A binding site built from helices can ask for two kinds of chemistry at once. On apoptosis inhibitor 5, this one offered a patch of aromatic rings to be covered, bordered by acidic and basic side chains that needed either water or a polar partner. A nanobody had to shield the first without stranding the second.

The target sequence: MPTVEELYRNYGILADATEQVGQHKDAYQVILDGVKGGTKEKKLAAQFIQKFFKHFPELADSAINAQLDLCEDEDVSIRWQAIKELVPNRKRSMSRLYIVTLLI

The starting nanobody: QVQLVESGGGLVQPRGSLRLSCAASGFTIRSKVMSWYRQAPGKEREMVSTIVGGDDMTNYSDSVKGRFTISRDNAKNTVYLHMNSLKPEDTAVYYCNAYMGEGDPWGQGTQVTVSS

Here is the predicted structure of the unmutated complex.
């Protein structure tokens, strides 16, 4: 299971990749695996999954399931964090995807 | 050459305030995860705060939440840690770090001492 520091490091790999983000599927998978961690890891995963979601269509189902697992977590603070990340952002033209993600 | 330089530490009384700075060179901080860590004598280094990318997502350890604020100035390529309501247990060397895909640069640290 990834630690907080491993989650930040793999986020860094994706953030540094610029136009080549999609080539780093392994780093995104580490972020998805954060949903299996402790409270701090789950809160970070809840924040990071959506940030790079559009770059990994082949992992879209896994990412949606990971976020939904966090929305159903036993800890209310994790549920709140995960649901908050699903709220539409005006800088993101993904209102339909947000609605689909919320209903699944 | 990638480098991080911390400054702004010093001796301060309890409930006082300090602002730490972390100047980056050799890379831009705009898209990076930037963090503050601290290490007290005889203890392991611990994460204090992070700021993520251009969205300014911030996280804080429980011990500093509500008292410390992380921020950045992309034009100056500098990250700040605004420390308020300082306590003796905040005494430590404070380090700046950037999470990068190849090796994470660290600064040399700046000492913060909160007298009793």
């Amino acid at each position: 299971m990834p630690t907080v520091e491993e989650l930040y490091r793999n986020y860094g790999i994706l953030a540094d990749a610029t136009e080549q983000v999609g080539q780093h599927k392994d780093a995104y998978q580490v972020i998805l695996d954060g949903v299996k961690g402790g409270t701090k890891e789950k809160k970070l995963a809840a924040q990071f999954i959506q940030k790079f979601f559009k770059h990994f269509p082949e992992l879209a189902d896994s990412a949606i399931n990971a976020q939904l697992d966090l929305c159903e977590d036993e800890d209310v603070s994790i549920r709140w964090q995960a649901i908050k990340e699903l709220v539409p952002n005006r800088k993101r033209s993904m209102s339909r995807l947000y609605i689909v993600t919320l209903l699944i | 050459q990638v480098q991080l330089v911390e400054s702004g530490g010093g001796l301060v009384q309890p409930r006082g305030s300090l602002r730490l700075s972390c100047a980056a060179s050799g890379f831009t901080i705009r898209s990076k995860v930037m963090s503050w860590y601290r290490q007290a004598p005889g203890k392991e280094r611990e994460m204090v705060s992070t700021i993520v990318g251009g969205d300014d997502m911030t996280n804080y350890s429980d011990s500093v939440k509500g008292r410390f604020t992380i921020s950045r100035d992309n034009a100056k390529n500098t990250v700040y840690l605004h420390m308020n309501s300082l306590k003796p247990e905040d005494t430590a060397v404070y380090y700046c770090n950037a999470y990068m895909g190849e090796g994470d640069p660290w600064g040399q640290g700046t000492q913060v001492t909160v007298s009793s």

All structures here came from models, and effects on binding were computed from them, not measured. Residues are numbered sequentially along each chain, without an antibody numbering scheme, and every mutation was in the nanobody.

At the start, nanobody V33, M47, T50 and Y99 gathered around target Y8, while nanobody V52 lay against target Y11 and F48. Around them, the nanobody's K32, D55 and D104 formed salt bridges with the target's D16, K51 and R9, respectively.

The first design combined V33T, G53D and Y99S, and computed binding went down. V33 had rested against target Y8 and Y11, Y99 against target Y8 and R9, and G53 had just grazed target Y11. The variant could not be placed reliably, but three more polar residues probably made a poorer cover for those rings.

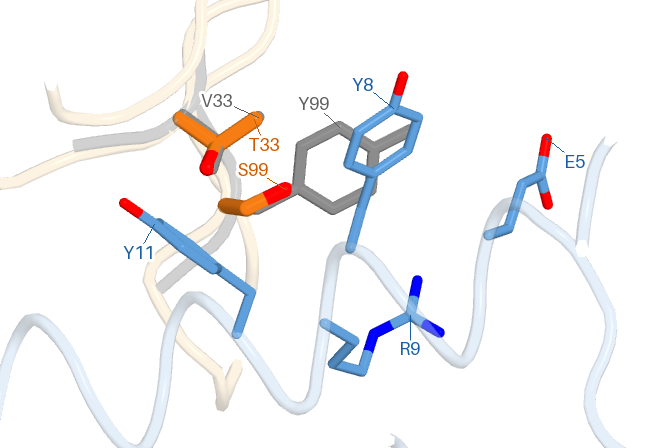
Y99S and V33T are overlaid on the earlier pose near target E5, Y8, R9 and Y11, with old side chains gray, new ones orange and target residues blue. Here and below, any dashes link polar atoms that lie close in one sampled model; the text goes by what most predictions agree on, which may be fewer bonds.

G54E, M100Y and D104N, also made on the starting nanobody, improved predicted binding. E54 made no lasting contact. Y100 brushed target G12 as well as D16, and N104 gave up the salt bridge to target R9 for a light touch. The backbone of nanobody G101 switched its hydrogen bond from target D16 to the backbone of target G12. These contacts did not clearly explain the gain, but all three mutations were carried forward.

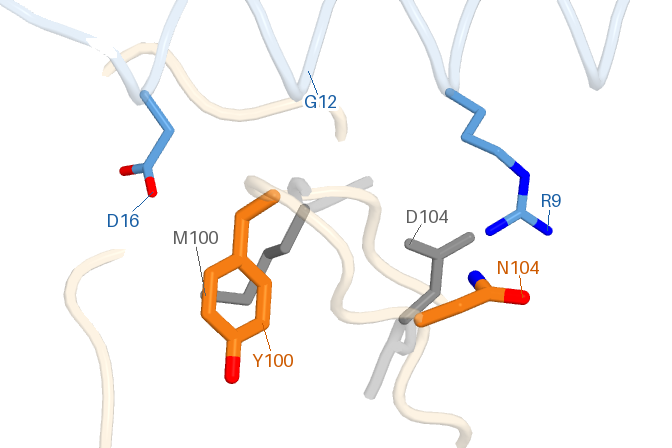
M100Y and D104N are shown with target R9, G12 and D16.

Adding M34V and V52F was predicted to be advantageous. Position 34 stayed out of contact. In CDR2, F52 met the same target residues as the valine just before it, Y8, Y11 and F48, and its broad ring plausibly filled that aromatic patch better. Elsewhere, nanobody G101 returned to target D16 and nanobody E102 reached target I13, while nanobody M57 lost some packing. This became the best design so far.

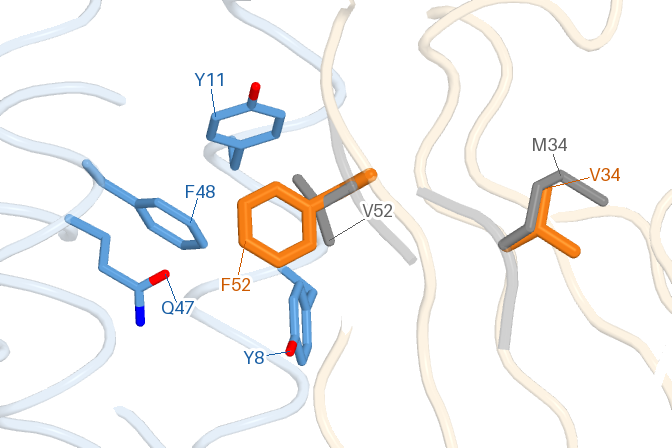
V52F and M34V appear with target Y8, Y11, Q47 and F48.

With M57Y and N104D, computed binding fell sharply. M57 had leaned on target Q47, whereas N104 had no stable partner. No dependable pose emerged. Since the starting nanobody had accommodated D104, swapping a flexible methionine for a rigid ring seemed the likelier problem.

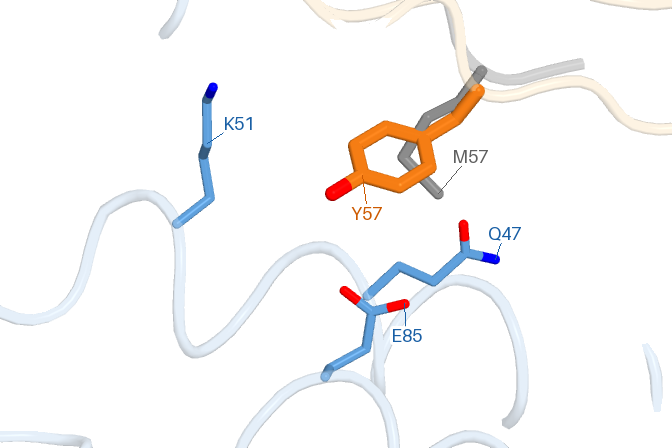
M57Y is shown beside target Q47, K51 and E85.

The combination of I29V, Y99V and E102L was predicted to be very damaging. I29 had made no steady contact, but Y99 had covered target Y8 and R9, and E102 had touched target I13. The new contacts were uncertain, though a short valine would be unlikely to span the surface that tyrosine had.

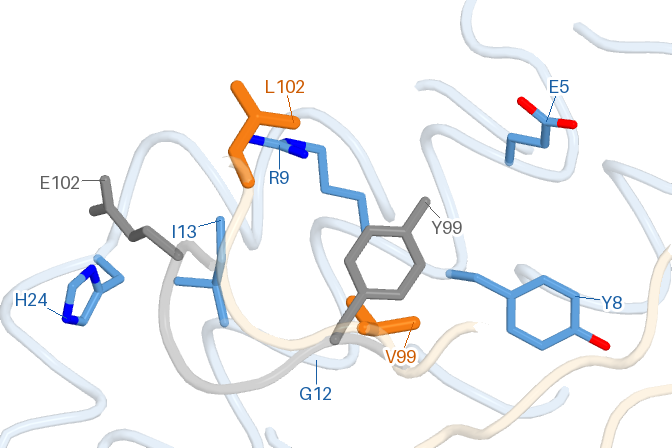
Y99V and E102L are overlaid on the earlier pose near target Y8, R9 and I13.

Next came R30S, Y99I and E102Y, which greatly reduced predicted binding. R30 had not engaged the target, so suspicion fell on the two CDR3 positions facing target Y8, R9 and I13. Without a trustworthy pose, their effects could not be separated.

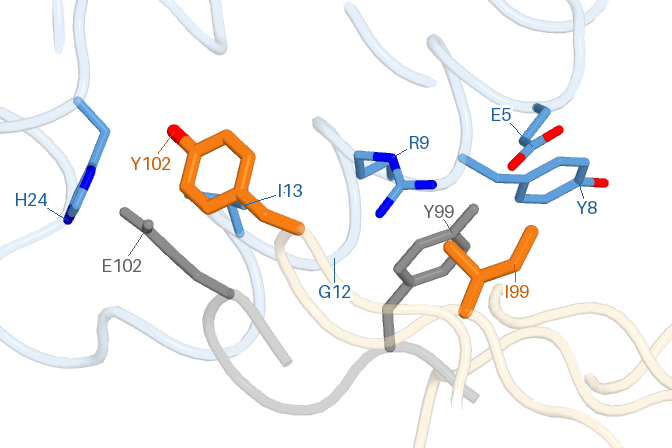
Y99I and E102Y appear with target Y8, R9 and I13.

V33K, Y99L and Y100N sent computed binding far down. Y100 had only skimmed target D16, but V33 and Y99 had both pressed against target Y8. The model settled on no clear arrangement. A charged lysine beside the target's rings may have been costly, as may the loss of the ring at 99.

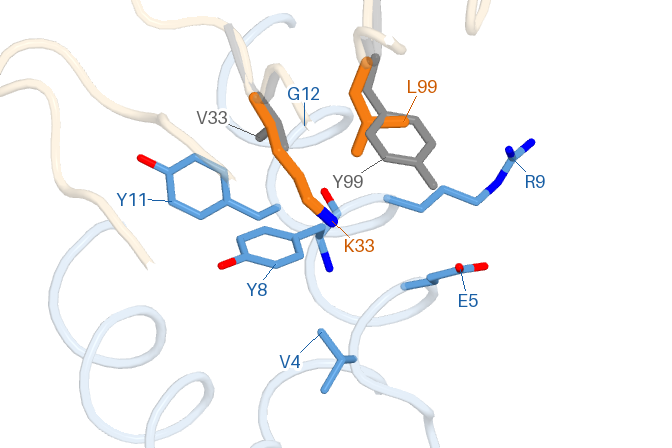
Y99L and V33K are overlaid on the earlier pose near target Y8, R9 and Y11.

When S31G and G103L were introduced, computed binding went up. Neither position held a steady target contact before or after, and nanobody E102 lost its contact with target I13, so the interface offered no direct explanation. A change in the shapes preferred by CDR1 and CDR3 was one possibility. Both mutations joined the best design so far.

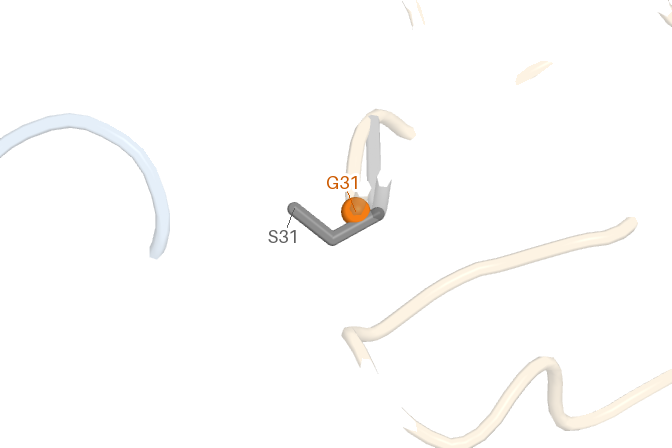
S31G is shown with no target residue close enough to draw.

Pairing F52Y with N104F reduced predicted binding severely. Y52 kept the contacts with target Y8, Y11 and F48 and even added a hydrogen bond to target Q47, while F104 lost asparagine's faint contact with target R9. The hydroxyl may have cost more to strip of water than its bond repaid, or the new ring at 104 may have disturbed CDR3.

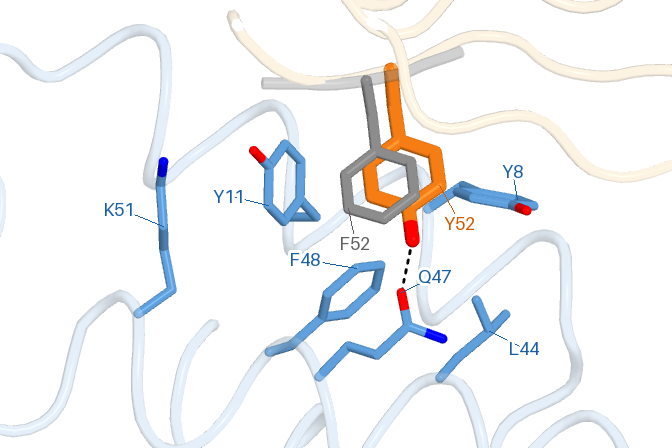
F52Y is shown among target Y8, Y11, Q47 and F48.

A design carrying Y99V and Y100R showed a large drop in computed binding. In the best design so far, Y99 hydrogen-bonded to the backbone of target E5 besides lying against target Y8 and R9. V99 touched target R9 and G12, abandoning both the ring contact and the hydrogen bond. R100 grazed target D16 just as tyrosine had, which pointed to position 99 as the main cause.

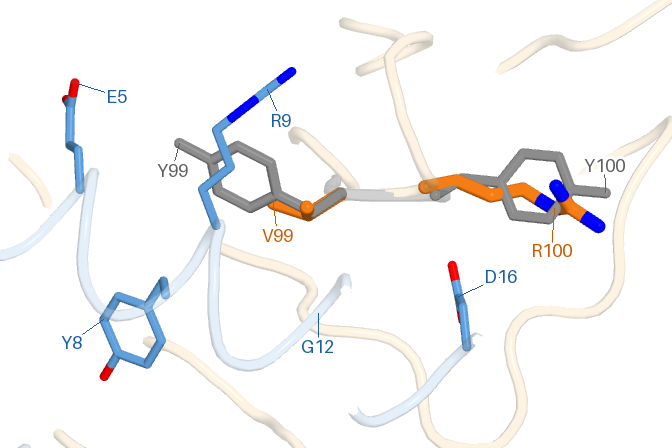
Y99V and Y100R appear with target E5, Y8, R9, G12 and D16.

Together, Y99W, Y100N and G101A were predicted to be damaging. W99 covered target E5, Y8 and R9 but lacked tyrosine's hydrogen bond. N100 gained hydrogen bonds to target D16 and the target G12 backbone, and A101 kept its backbone bond, although nanobody K32 no longer packed against target D16. The added polar contacts apparently did not make up for the losses.

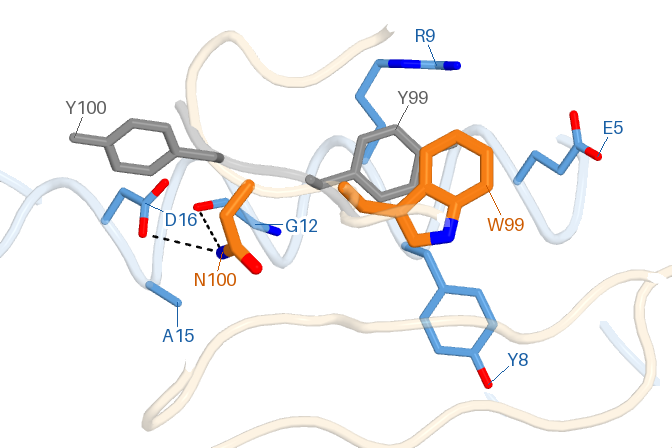
Y99W and Y100N are shown with target E5, Y8, R9, G12 and D16.

After F52N and N104Q, predicted binding was much reduced. F52 had nestled among target Y8, Y11 and F48, whereas N104 had hardly reached target R9. The variant had no reliable placement, and a small polar amide was presumably a poor substitute for a phenyl ring in that patch.

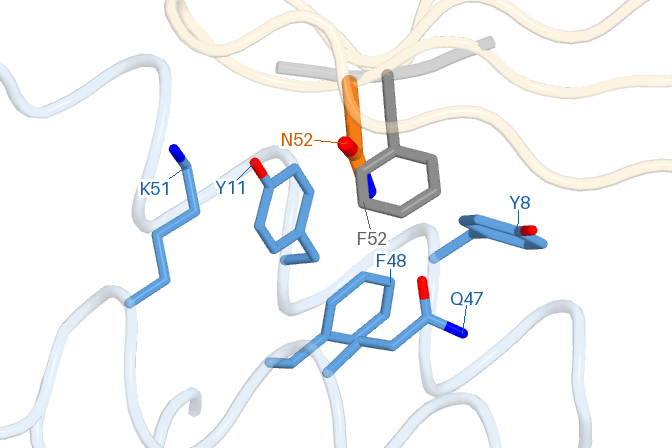
F52N appears beside target Y8, Y11 and F48.

K32W, F52Q and G101S took computed binding steeply down, leaving no convincing pose. Tryptophan could not reproduce the salt bridge from K32 to target D16, and serine may have constrained the backbone at 101, which had bonded to the same aspartate. Glutamine also removed the ring facing the aromatic patch, so any of the three could have contributed.

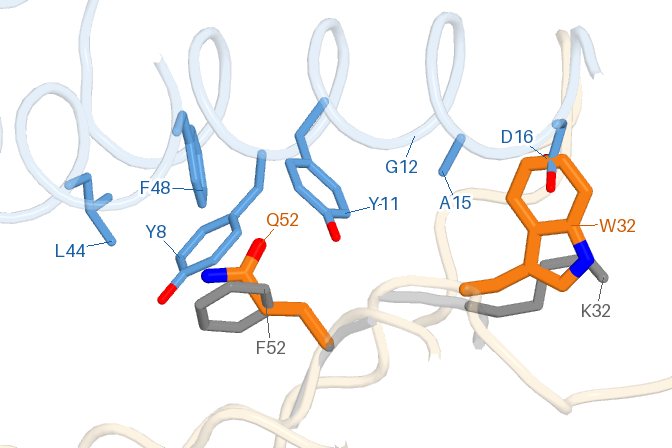
F52Q and K32W are overlaid on the earlier pose near target Y8, Y11, D16 and F48.

The pair G53F and N59V was predicted to be highly damaging. G53 had sat at the edge of target Y11, and N59 had hydrogen-bonded to target Y8 and Q47. The new geometry was unresolved, but valine's side chain cannot make those bonds, and phenylalanine may have crowded CDR2.

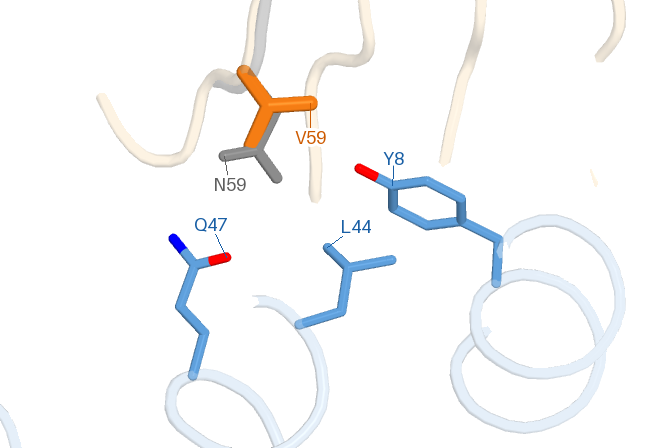
N59V is overlaid on the earlier pose near target Y8, L44 and Q47.

With G53D and Y99R, computed binding dropped a long way, and the complex could not be modelled with confidence. Both mutations put charges where neutral residues had met target tyrosines, Y11 for position 53 and Y8 for position 99. The arginine might also have been repelled by target R9.

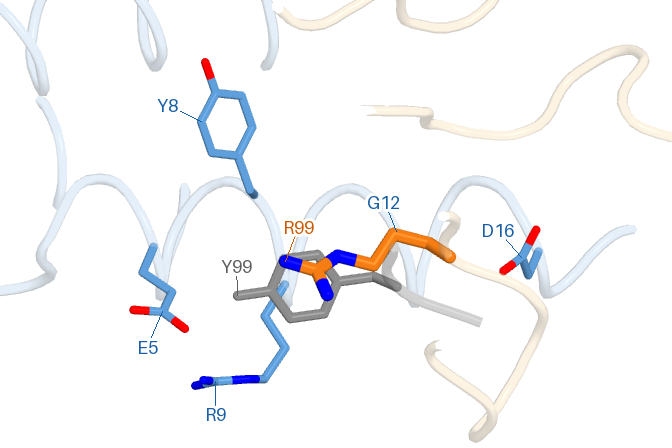
Y99R is shown with target E5, Y8 and R9.

T50L and G53W strongly reduced predicted binding. T50 had been tucked against target Y8, with G53 just reaching target Y11. Both replacements were larger, so crowding was a reasonable guess, though there was no firm pose to confirm it.

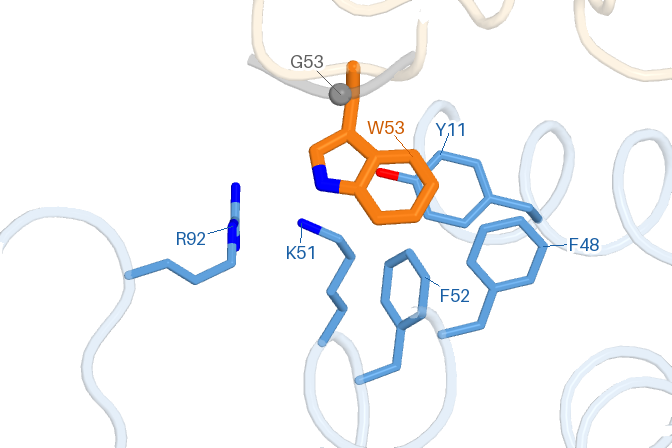
G53W is overlaid on the earlier pose near the target's Y11, F48, K51 and R92.

For F52L, G53S and Y99K, the prediction was a large loss of binding. L52 still reached target Y8, Y11 and F48, S53 gained a hydrogen bond to target Y11, and K99 formed a salt bridge with target E5. However, position 99 let go of target Y8, and nanobody G101 lost its bond to target D16. New polar links seemed a poor trade for two aromatic rings.

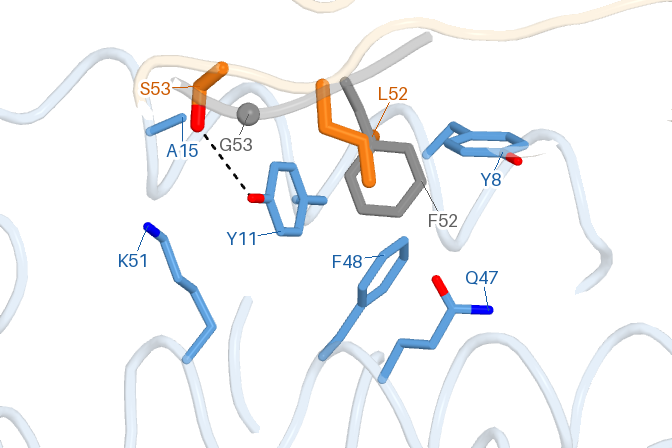
F52L and G53S appear with target Y8, Y11 and F48.

Combining I29V, F52A and Y99I lowered computed binding substantially. Position 29 remained out of contact. A52 retained target Y11 but lost target Y8 and F48, with nanobody M57 picking up the latter. I99 still met target Y8 and R9 but had no hydrogen bond to target E5. Thinner coverage of the aromatic patch probably contributed.

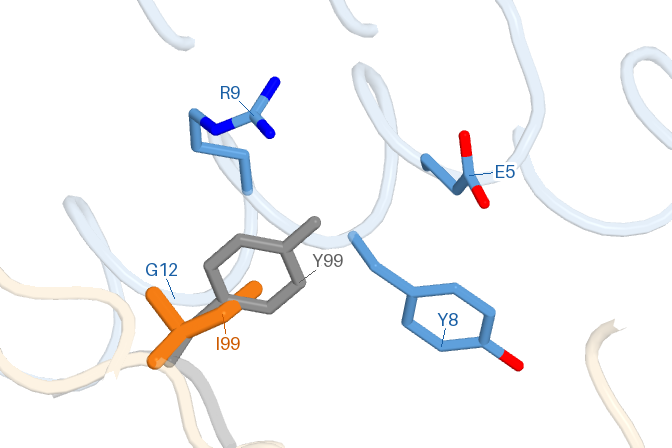
Y99I is shown with target E5, Y8, R9 and G12.

The best design overall was the one completed by S31G and G103L, which also carried M34V, V52F, G54E, M100Y and D104N. Its predicted binding was greatly improved over the start, and its interface was modelled with moderate confidence.

Its sequence: QVQLVESGGGLVQPRGSLRLSCAASGFTIRGKVVSWYRQAPGKEREMVSTIFGEDDMTNYSDSVKGRFTISRDNAKNTVYLHMNSLKPEDTAVYYCNAYYGELNPWGQGTQVTVSS

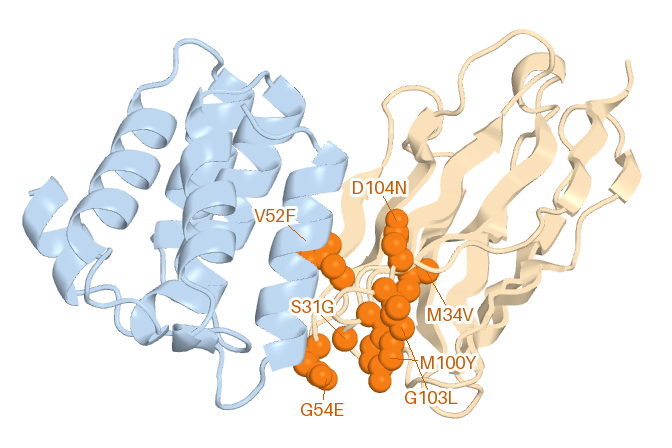
The final complex is shown with the target pale blue, the nanobody pale orange and side chains that differ from the start as orange spheres.

The predictions favored a binder that covered target Y8, Y11 and F48 with uncharged, closely fitting side chains. On the nanobody, that meant phenylalanine at 52 and tyrosine at 99, which also hydrogen-bonded to the target E5 backbone, supported by V33, M47 and T50. Around this core, the favored design kept polar partners: nanobody K32 and the G101 backbone for target D16, nanobody Y37 for target E5, nanobody D55 for target K51 and R92, and nanobody N59 for target Y8 and Q47. A salt bridge to target R9 was dispensable.

Because mutations always came in groups, these preferences remained inferences. Still, the predictions argued against replacing the nanobody's Y99, making its F52 smaller or more polar, or adding a side chain at its G53, even in exchange for an extra hydrogen bond or salt bridge.